# A helical minibinder on the surface of a phosphoribulokinase/uridine kinase domain

The surface covered by this binder spans a helix bearing glutamates and an arginine, neighbouring strands that expose a tyrosine beside a cluster of carboxylates, and loops that present tryptophan and glutamine. It belongs to a phosphoribulokinase/uridine kinase domain-containing protein from Alphaproteobacteria. The binder, a 91-residue miniprotein, meets it mainly through its second and third helices.

Target sequence: MMSMDEAVEAVLRLPQGSLIGIDGLPCSGKSTLVERIERRMQAACIYLDDFVRPEQDWPSRNRPAFPFEYIQYEAFLSTVRALAEEGTCSFHPYDWQTRAVVPEARTITREQTVIVEGVSALHPELAPLYDLKIFVESDRATTLDASFARGVGGWETEWRELFLPSADLYMATDPKGRADLTVAGGVEALGGAI

Starting binder sequence: LLSAEDRAALRRFLGPDDLEALEFFLARQLARLRASSDPEAARANFHHEFRHFLDRRLRRRFGFRAAIDGEAFRRLAERIFQSIMDAFLSQ

Nothing here is measured: the structures are computed, and each effect on binding is a prediction drawn from how a model judges the interface. All mutations are in the binder, and each mutant is made from the best design so far and compared with it.

## Helix 3 and the acidic patch

The mutant H52K+R60K shows a large loss of predicted affinity. In the starting binder, His52 lies against the target's Tyr47, Asp50 and Arg106, hydrogen bonding to the latter two. Further along helix 3, Arg60 rests on the target's Ser31 and pairs with its Glu35. With lysine at both positions the binder cannot be placed reliably. Positive charge alone seems a poor substitute for the shapes of these side chains, although the two effects cannot be separated.

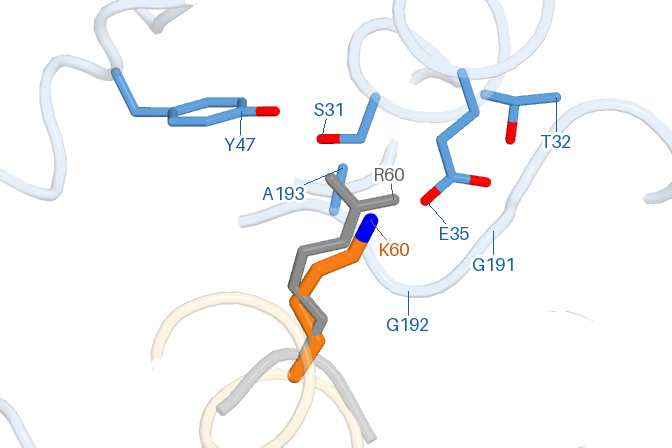
R60K, with the mutant laid onto the earlier design's pose, showing the old side chain in gray, the new one in orange and target residues, including Ser31, Thr32 and Glu35, in blue. The close-ups each come from a single predicted structure, whose polar contacts are dashed; the text goes by what most predictions agree on, which may be fewer bonds.

When introduced into the starting binder, R56K+L58V is predicted to impair binding. Arg56 of helix 3 hydrogen bonds to the target's Ser31, lies on Tyr47 and forms salt bridges with Asp49 and Glu117, while the binder's Leu58 touches the target's Gln97. This mutant also lacks a dependable pose. Lysine probably cannot serve as many partners as a broad guanidinium group, but the shorter valine may contribute too.

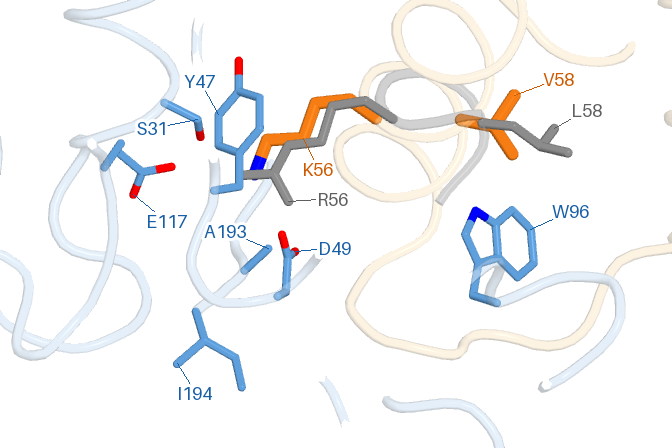
R56K+L58V near the target's Ser31, Tyr47, Asp49, Trp96 and Glu117.

When A21I+R60Y is introduced, predicted binding is weakened, and the starting design stays in place. On helix 2, Ile21 reaches the target's Glu35 and Arg39, where alanine only grazes Arg39. The binder's Tyr60 stays on the target's Ser31 and makes a backbone hydrogen bond with Arg150, but cannot form the salt bridge to Glu35. Elsewhere, the binder's Asp18 comes close to that same glutamate, and its Phe24, Arg32 and Arg59 lose contacts with the target's Glu38, Gln42 and Asp50, respectively. Poorer charge pairing may outweigh the added packing.

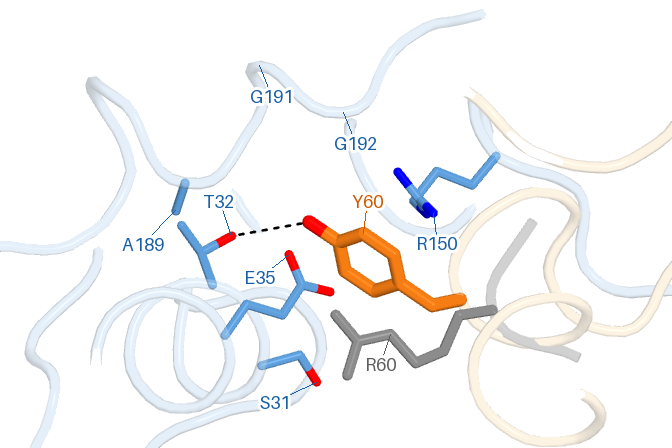
R60Y among the target's Ser31, Thr32, Glu35 and Arg150.

R57K+G70R leaves the binder's predicted hold on the target tighter. Arg57 of helix 3 pairs with the target's Glu35, whereas Lys57 bridges to both Glu35 and Glu38. On helix 4, Arg70 supplies a side chain that settles against the target's Gln97, which glycine hardly reaches. Either change could account for the gain, and both are carried forward.

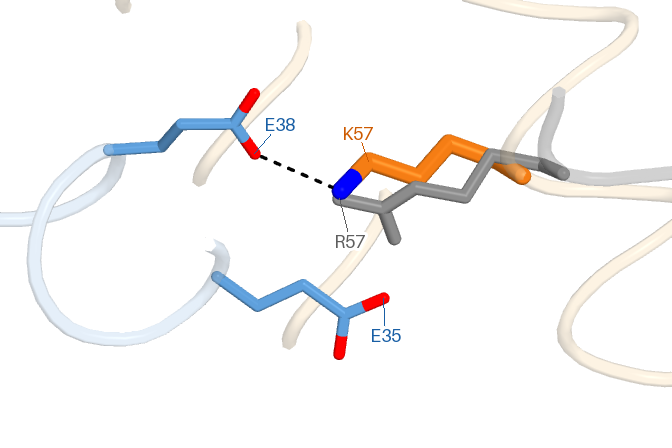
R57K with the target's Glu35 and Glu38.

## The flanking helices 2 and 4

The mutant D17E shows parity in predicted affinity and is not kept. Asp17 on helix 2 only brushes the target's Arg39, and the longer glutamate reaches it to form a salt bridge. An ion pair at the rim may repay little more than the cost of ordering and desolvating its partners.

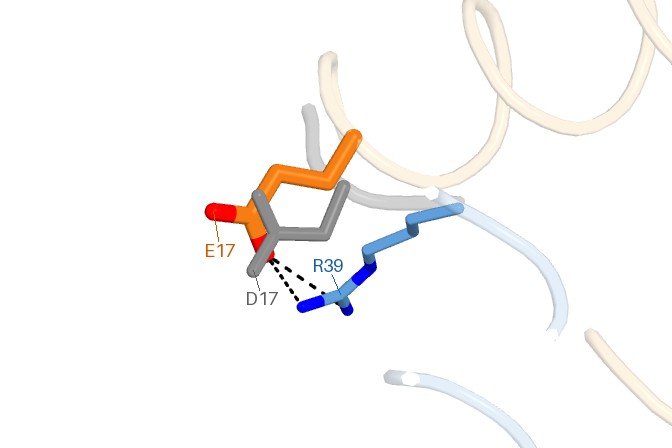
D17E with the target's Arg39.

When introduced into this binder, R70E is predicted to impair binding severely. Glu70 still lies against the target's Gln97, so the local contact does not explain the loss. The differences appear on helix 3, where Arg60 leaves the target's Glu35 for Asp49 and Glu117, and the binder's Arg56 loses its hydrogen bond to the target's Ser31. Reversing a charge near an acidic surface plausibly disturbs the wider network of ion pairs.

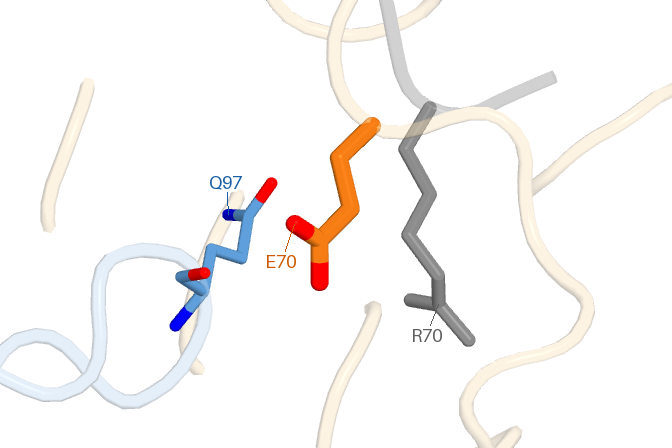
R70E with the target's Gln97.

When D17E+R32L is introduced into the best design so far, predicted binding is essentially unchanged, and neither mutation is retained. The binder's Glu17 again pairs with the target's Arg39. Further along helix 2, Leu32 gives up arginine's salt bridge to the target's Glu111 and only skims Gln42 and Gln112. Since D17E alone is neutral, the lost bridge is probably worth little.

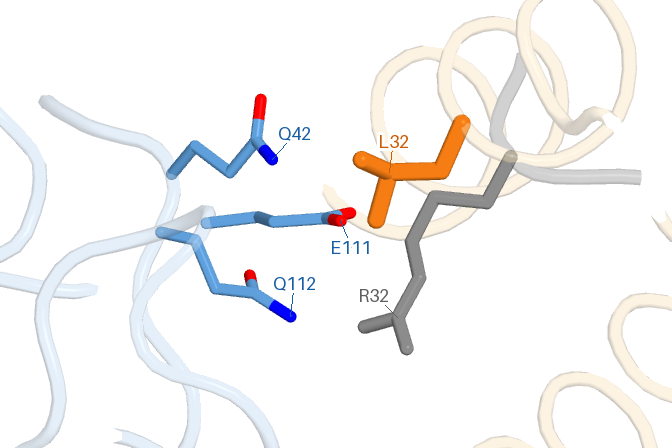
R32L near the target's Gln42, Glu111 and Gln112.

## Arginines facing the target's carboxylates

E49D+R56I leaves the modelled hold on the target far looser. The binder's Asp49, though shorter than glutamate, preserves the salt bridge to the target's Arg106. Ile56 still touches the target's Tyr47, but a hydrocarbon side chain offers nothing to the polar groups of the target's Ser31, Asp49 and Glu117. The binder's Arg32 also parts from the target's Glu111. Removal of Arg56 is the likelier cause, in keeping with the earlier lysine mutant, though neither isolates it.

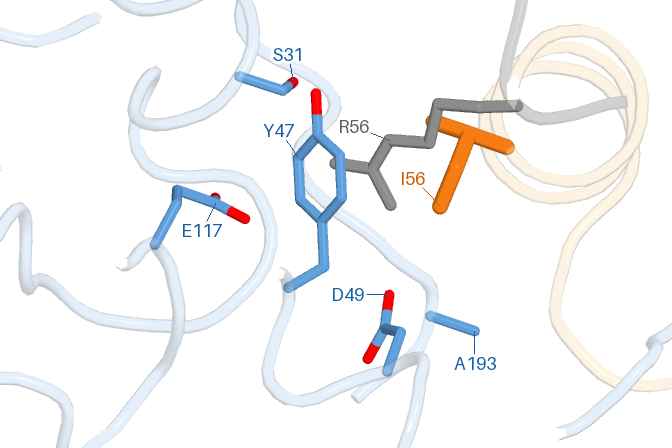
R56I among the target's Ser31, Tyr47, Asp49 and Glu117.

The single mutant R32L is on a par with the best design so far in predicted affinity and is set aside. The salt bridge to the target's Glu111 disappears, and leucine makes only glancing contact with its Gln112. This supports the view that the ion pair at this end of helix 2 is dispensable.

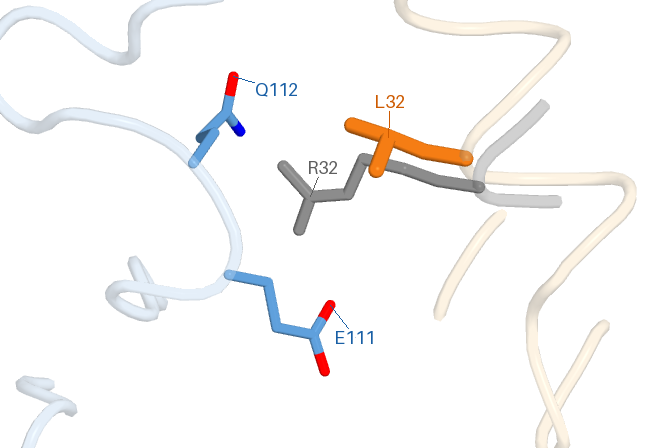
R32L with the target's Glu111 and Gln112.

When introduced into this binder, R60Q greatly impairs predicted binding. Glutamine is polar and fairly long, but has no charge with which to replace arginine's salt bridge to the target's Glu35. No trustworthy pose emerges, so the new contacts are unknown. Here the loss can be assigned to position 60 alone.

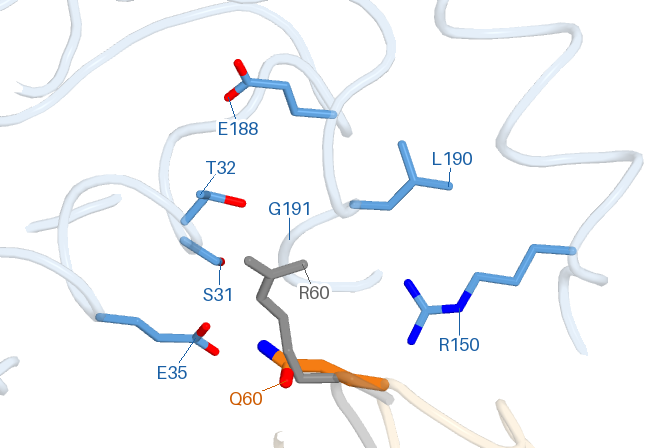
R60Q near the target's Ser31, Thr32, Glu35 and Arg150.

When R60S is introduced into the best design so far, computed binding is much weakened. Serine no longer rests on the target's Ser31 and scarcely reaches Glu35, and the binder's Arg56 loses its own hydrogen bond to Ser31. Together with the mutants carrying lysine, tyrosine and glutamine, this suggests that the site calls for arginine's combination of reach, charge and hydrogen bonding.

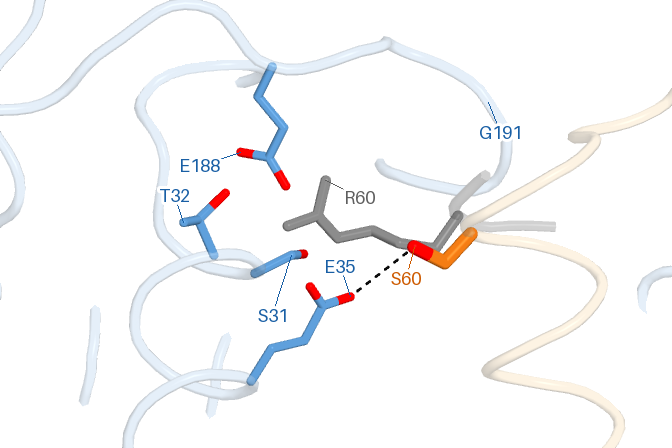
R60S near the target's Ser31, Thr32 and Glu35.

## The surfaces around the target's Tyr47 and Gln42

H52Y leaves the predicted hold on the target tighter and is carried forward. Like histidine, Tyr52 sits against the target's Tyr47, Asp50 and Arg106 and hydrogen bonds to Asp50. The larger ring may fill this site better while keeping a donor for the carboxylate, a pairing of features that the earlier lysine lacks. A close approach of like charges, between the binder's Asp55 and the target's Asp95, also disappears and may be part of the gain.

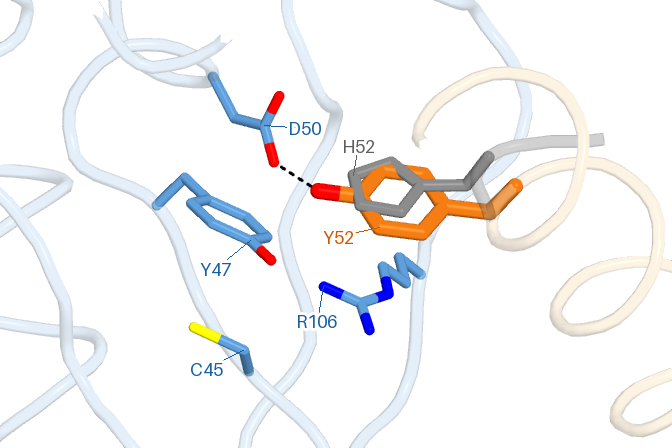
H52Y among the target's Cys45, Tyr47, Asp50 and Arg106.

The mutant F24V+R28Y shows a large gain in predicted affinity and becomes the best design so far. On helix 2, Phe24 lies across the target's Arg39, Arg40 and Met41, whereas the smaller valine sits on Met41 and Gln42. One turn along the binder's helix, Tyr28 keeps arginine's contact with the target's Gln42 and extends to Gln112. The binder's Ala21 now meets the target's Glu38 and Arg39, and its Arg56 gains a salt bridge to the target's Asp50. Moving the aromatic bulk along the helix may let the binder seat more closely, but neither mutation can be credited alone.

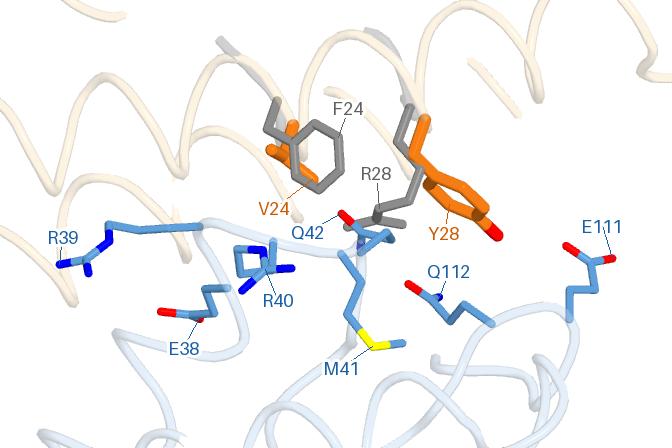
F24V+R28Y beside the target's Arg39, Arg40, Met41, Gln42 and Gln112.

When introduced into this binder, A21S has no appreciable effect on predicted binding and is not adopted. Serine keeps alanine's contact with the target's Glu38 but not with Arg39, while the binder's Arg60 picks up a salt bridge to the target's Glu188. Either small side chain appears to fit.

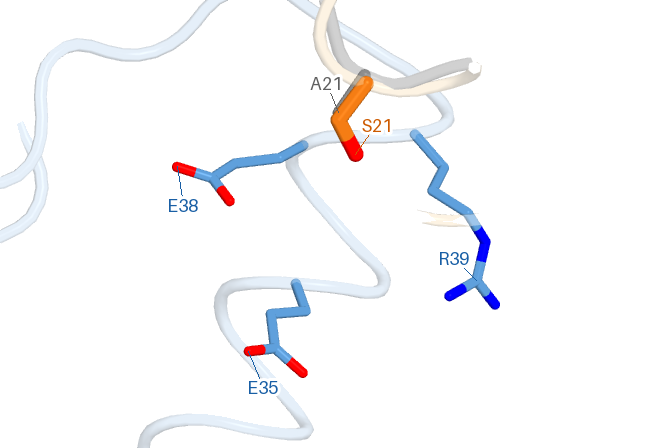
A21S near the target's Glu35, Glu38 and Arg39.

## The target's Trp96 and the rim of the interface

When R59K is introduced into the best design so far, modelled binding is essentially unchanged, and arginine stays. Either side chain reaches from helix 3 to pair with the target's Asp49 and lie along its Trp96. A positive charge on a long aliphatic stem seems sufficient here.

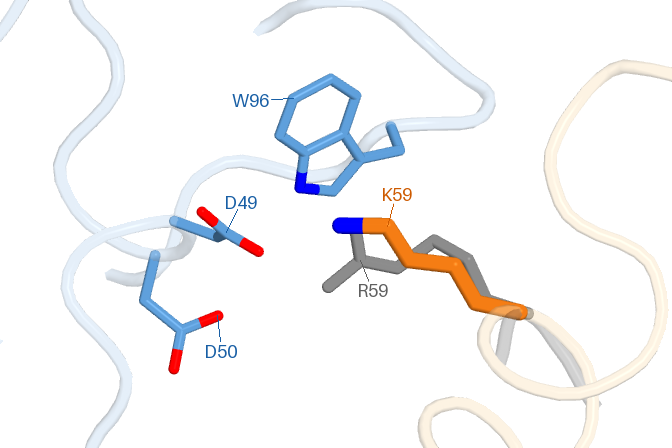
R59K with the target's Asp49, Asp50 and Trp96.

R32Y+F64D leaves the predicted hold about as it was and is not carried forward. The binder's Tyr32 trades a salt bridge with the target's Glu111 for a hydrogen bond and packing against the same residue. In the loop after helix 3, Phe64 covers the target's Trp96, Val152 and Gly153, whereas aspartate finds no lasting partner. The binder's Asn45 also loses its hydrogen bond to the backbone of the target's Thr107. Either the phenyl ring contributes less than its contacts suggest, or the tyrosine compensates.

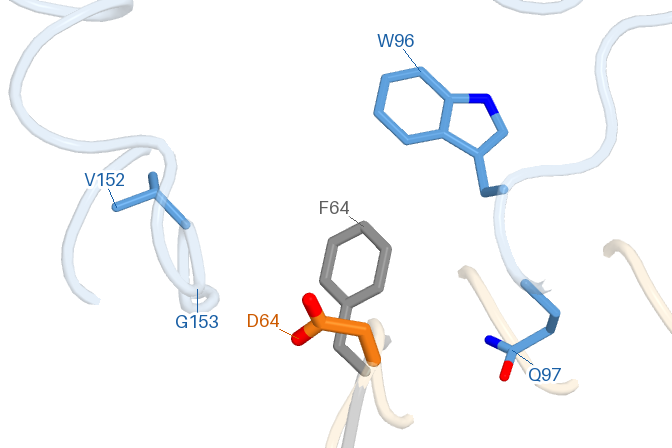
F64D near the target's Trp96, Gln97, Val152 and Gly153.

The mutant D17E+R65D shows parity in predicted affinity and is not kept. In the best design so far, Asp17 already forms a salt bridge with the target's Arg39, and glutamate keeps the contact without the bridge. Position 65 in the binder's loop has no persistent partner as either arginine or aspartate, though its neighbour Phe64 gains contact with the target's Trp155. The charge reversal is probably tolerated because the side chain does not engage the target.

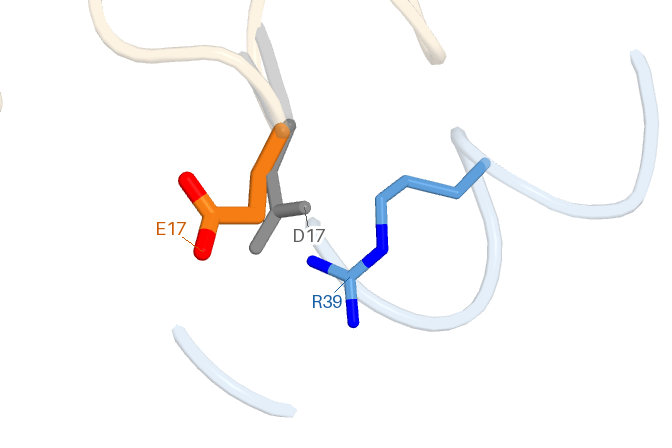
D17E beside the target's Arg39.

## The interface as a whole

The best design overall carries F24V+R28Y+H52Y+R57K+G70R. It is predicted to bind far better than the starting design, and its interface is modelled with confidence.

Final binder sequence: LLSAEDRAALRRFLGPDDLEALEVFLAYQLARLRASSDPEAARANFHHEFRYFLDRKLRRRFGFRAAIDREAFRRLAERIFQSIMDAFLSQ

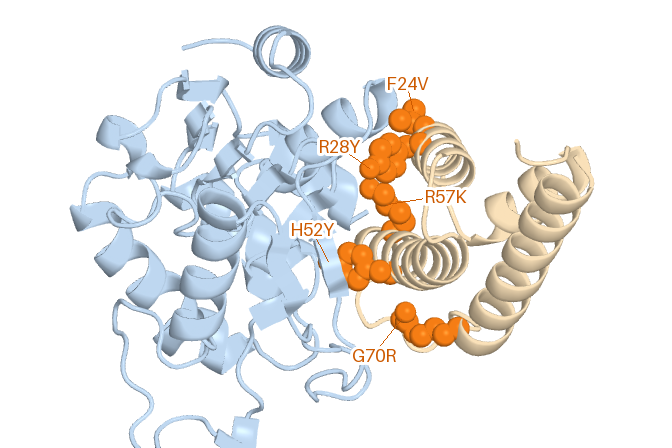
The whole final complex, with the target in pale blue, the binder in pale orange and the side chains that differ from the start as orange spheres.

The predictions favor a positively charged face on helix 3, set against the target's Glu35, Glu38, Asp49 and Asp50. Arginine is most clearly preferred at binder position 60, and probably at 56. Lysine serves at 57, and either basic residue at 59. Tyrosine is favored at 52, where it combines ring packing with a hydrogen bond to the target's Asp50, and arginine suits position 70 beside the target's Gln97. On helix 2, the favored arrangement pairs a compact hydrophobic valine at 24 with an aromatic tyrosine at 28, and accepts alanine or serine at 21.

The predictions argue against replacing the binder's Arg60 or Arg56, even with lysine in the combinations tried, and against glutamate at position 70. Binder positions 17 and 32 are permissive, as 64 and 65 appear to be in double mutants, and adding or removing the peripheral salt bridges to the target's Arg39 and Glu111 is expected to change binding little.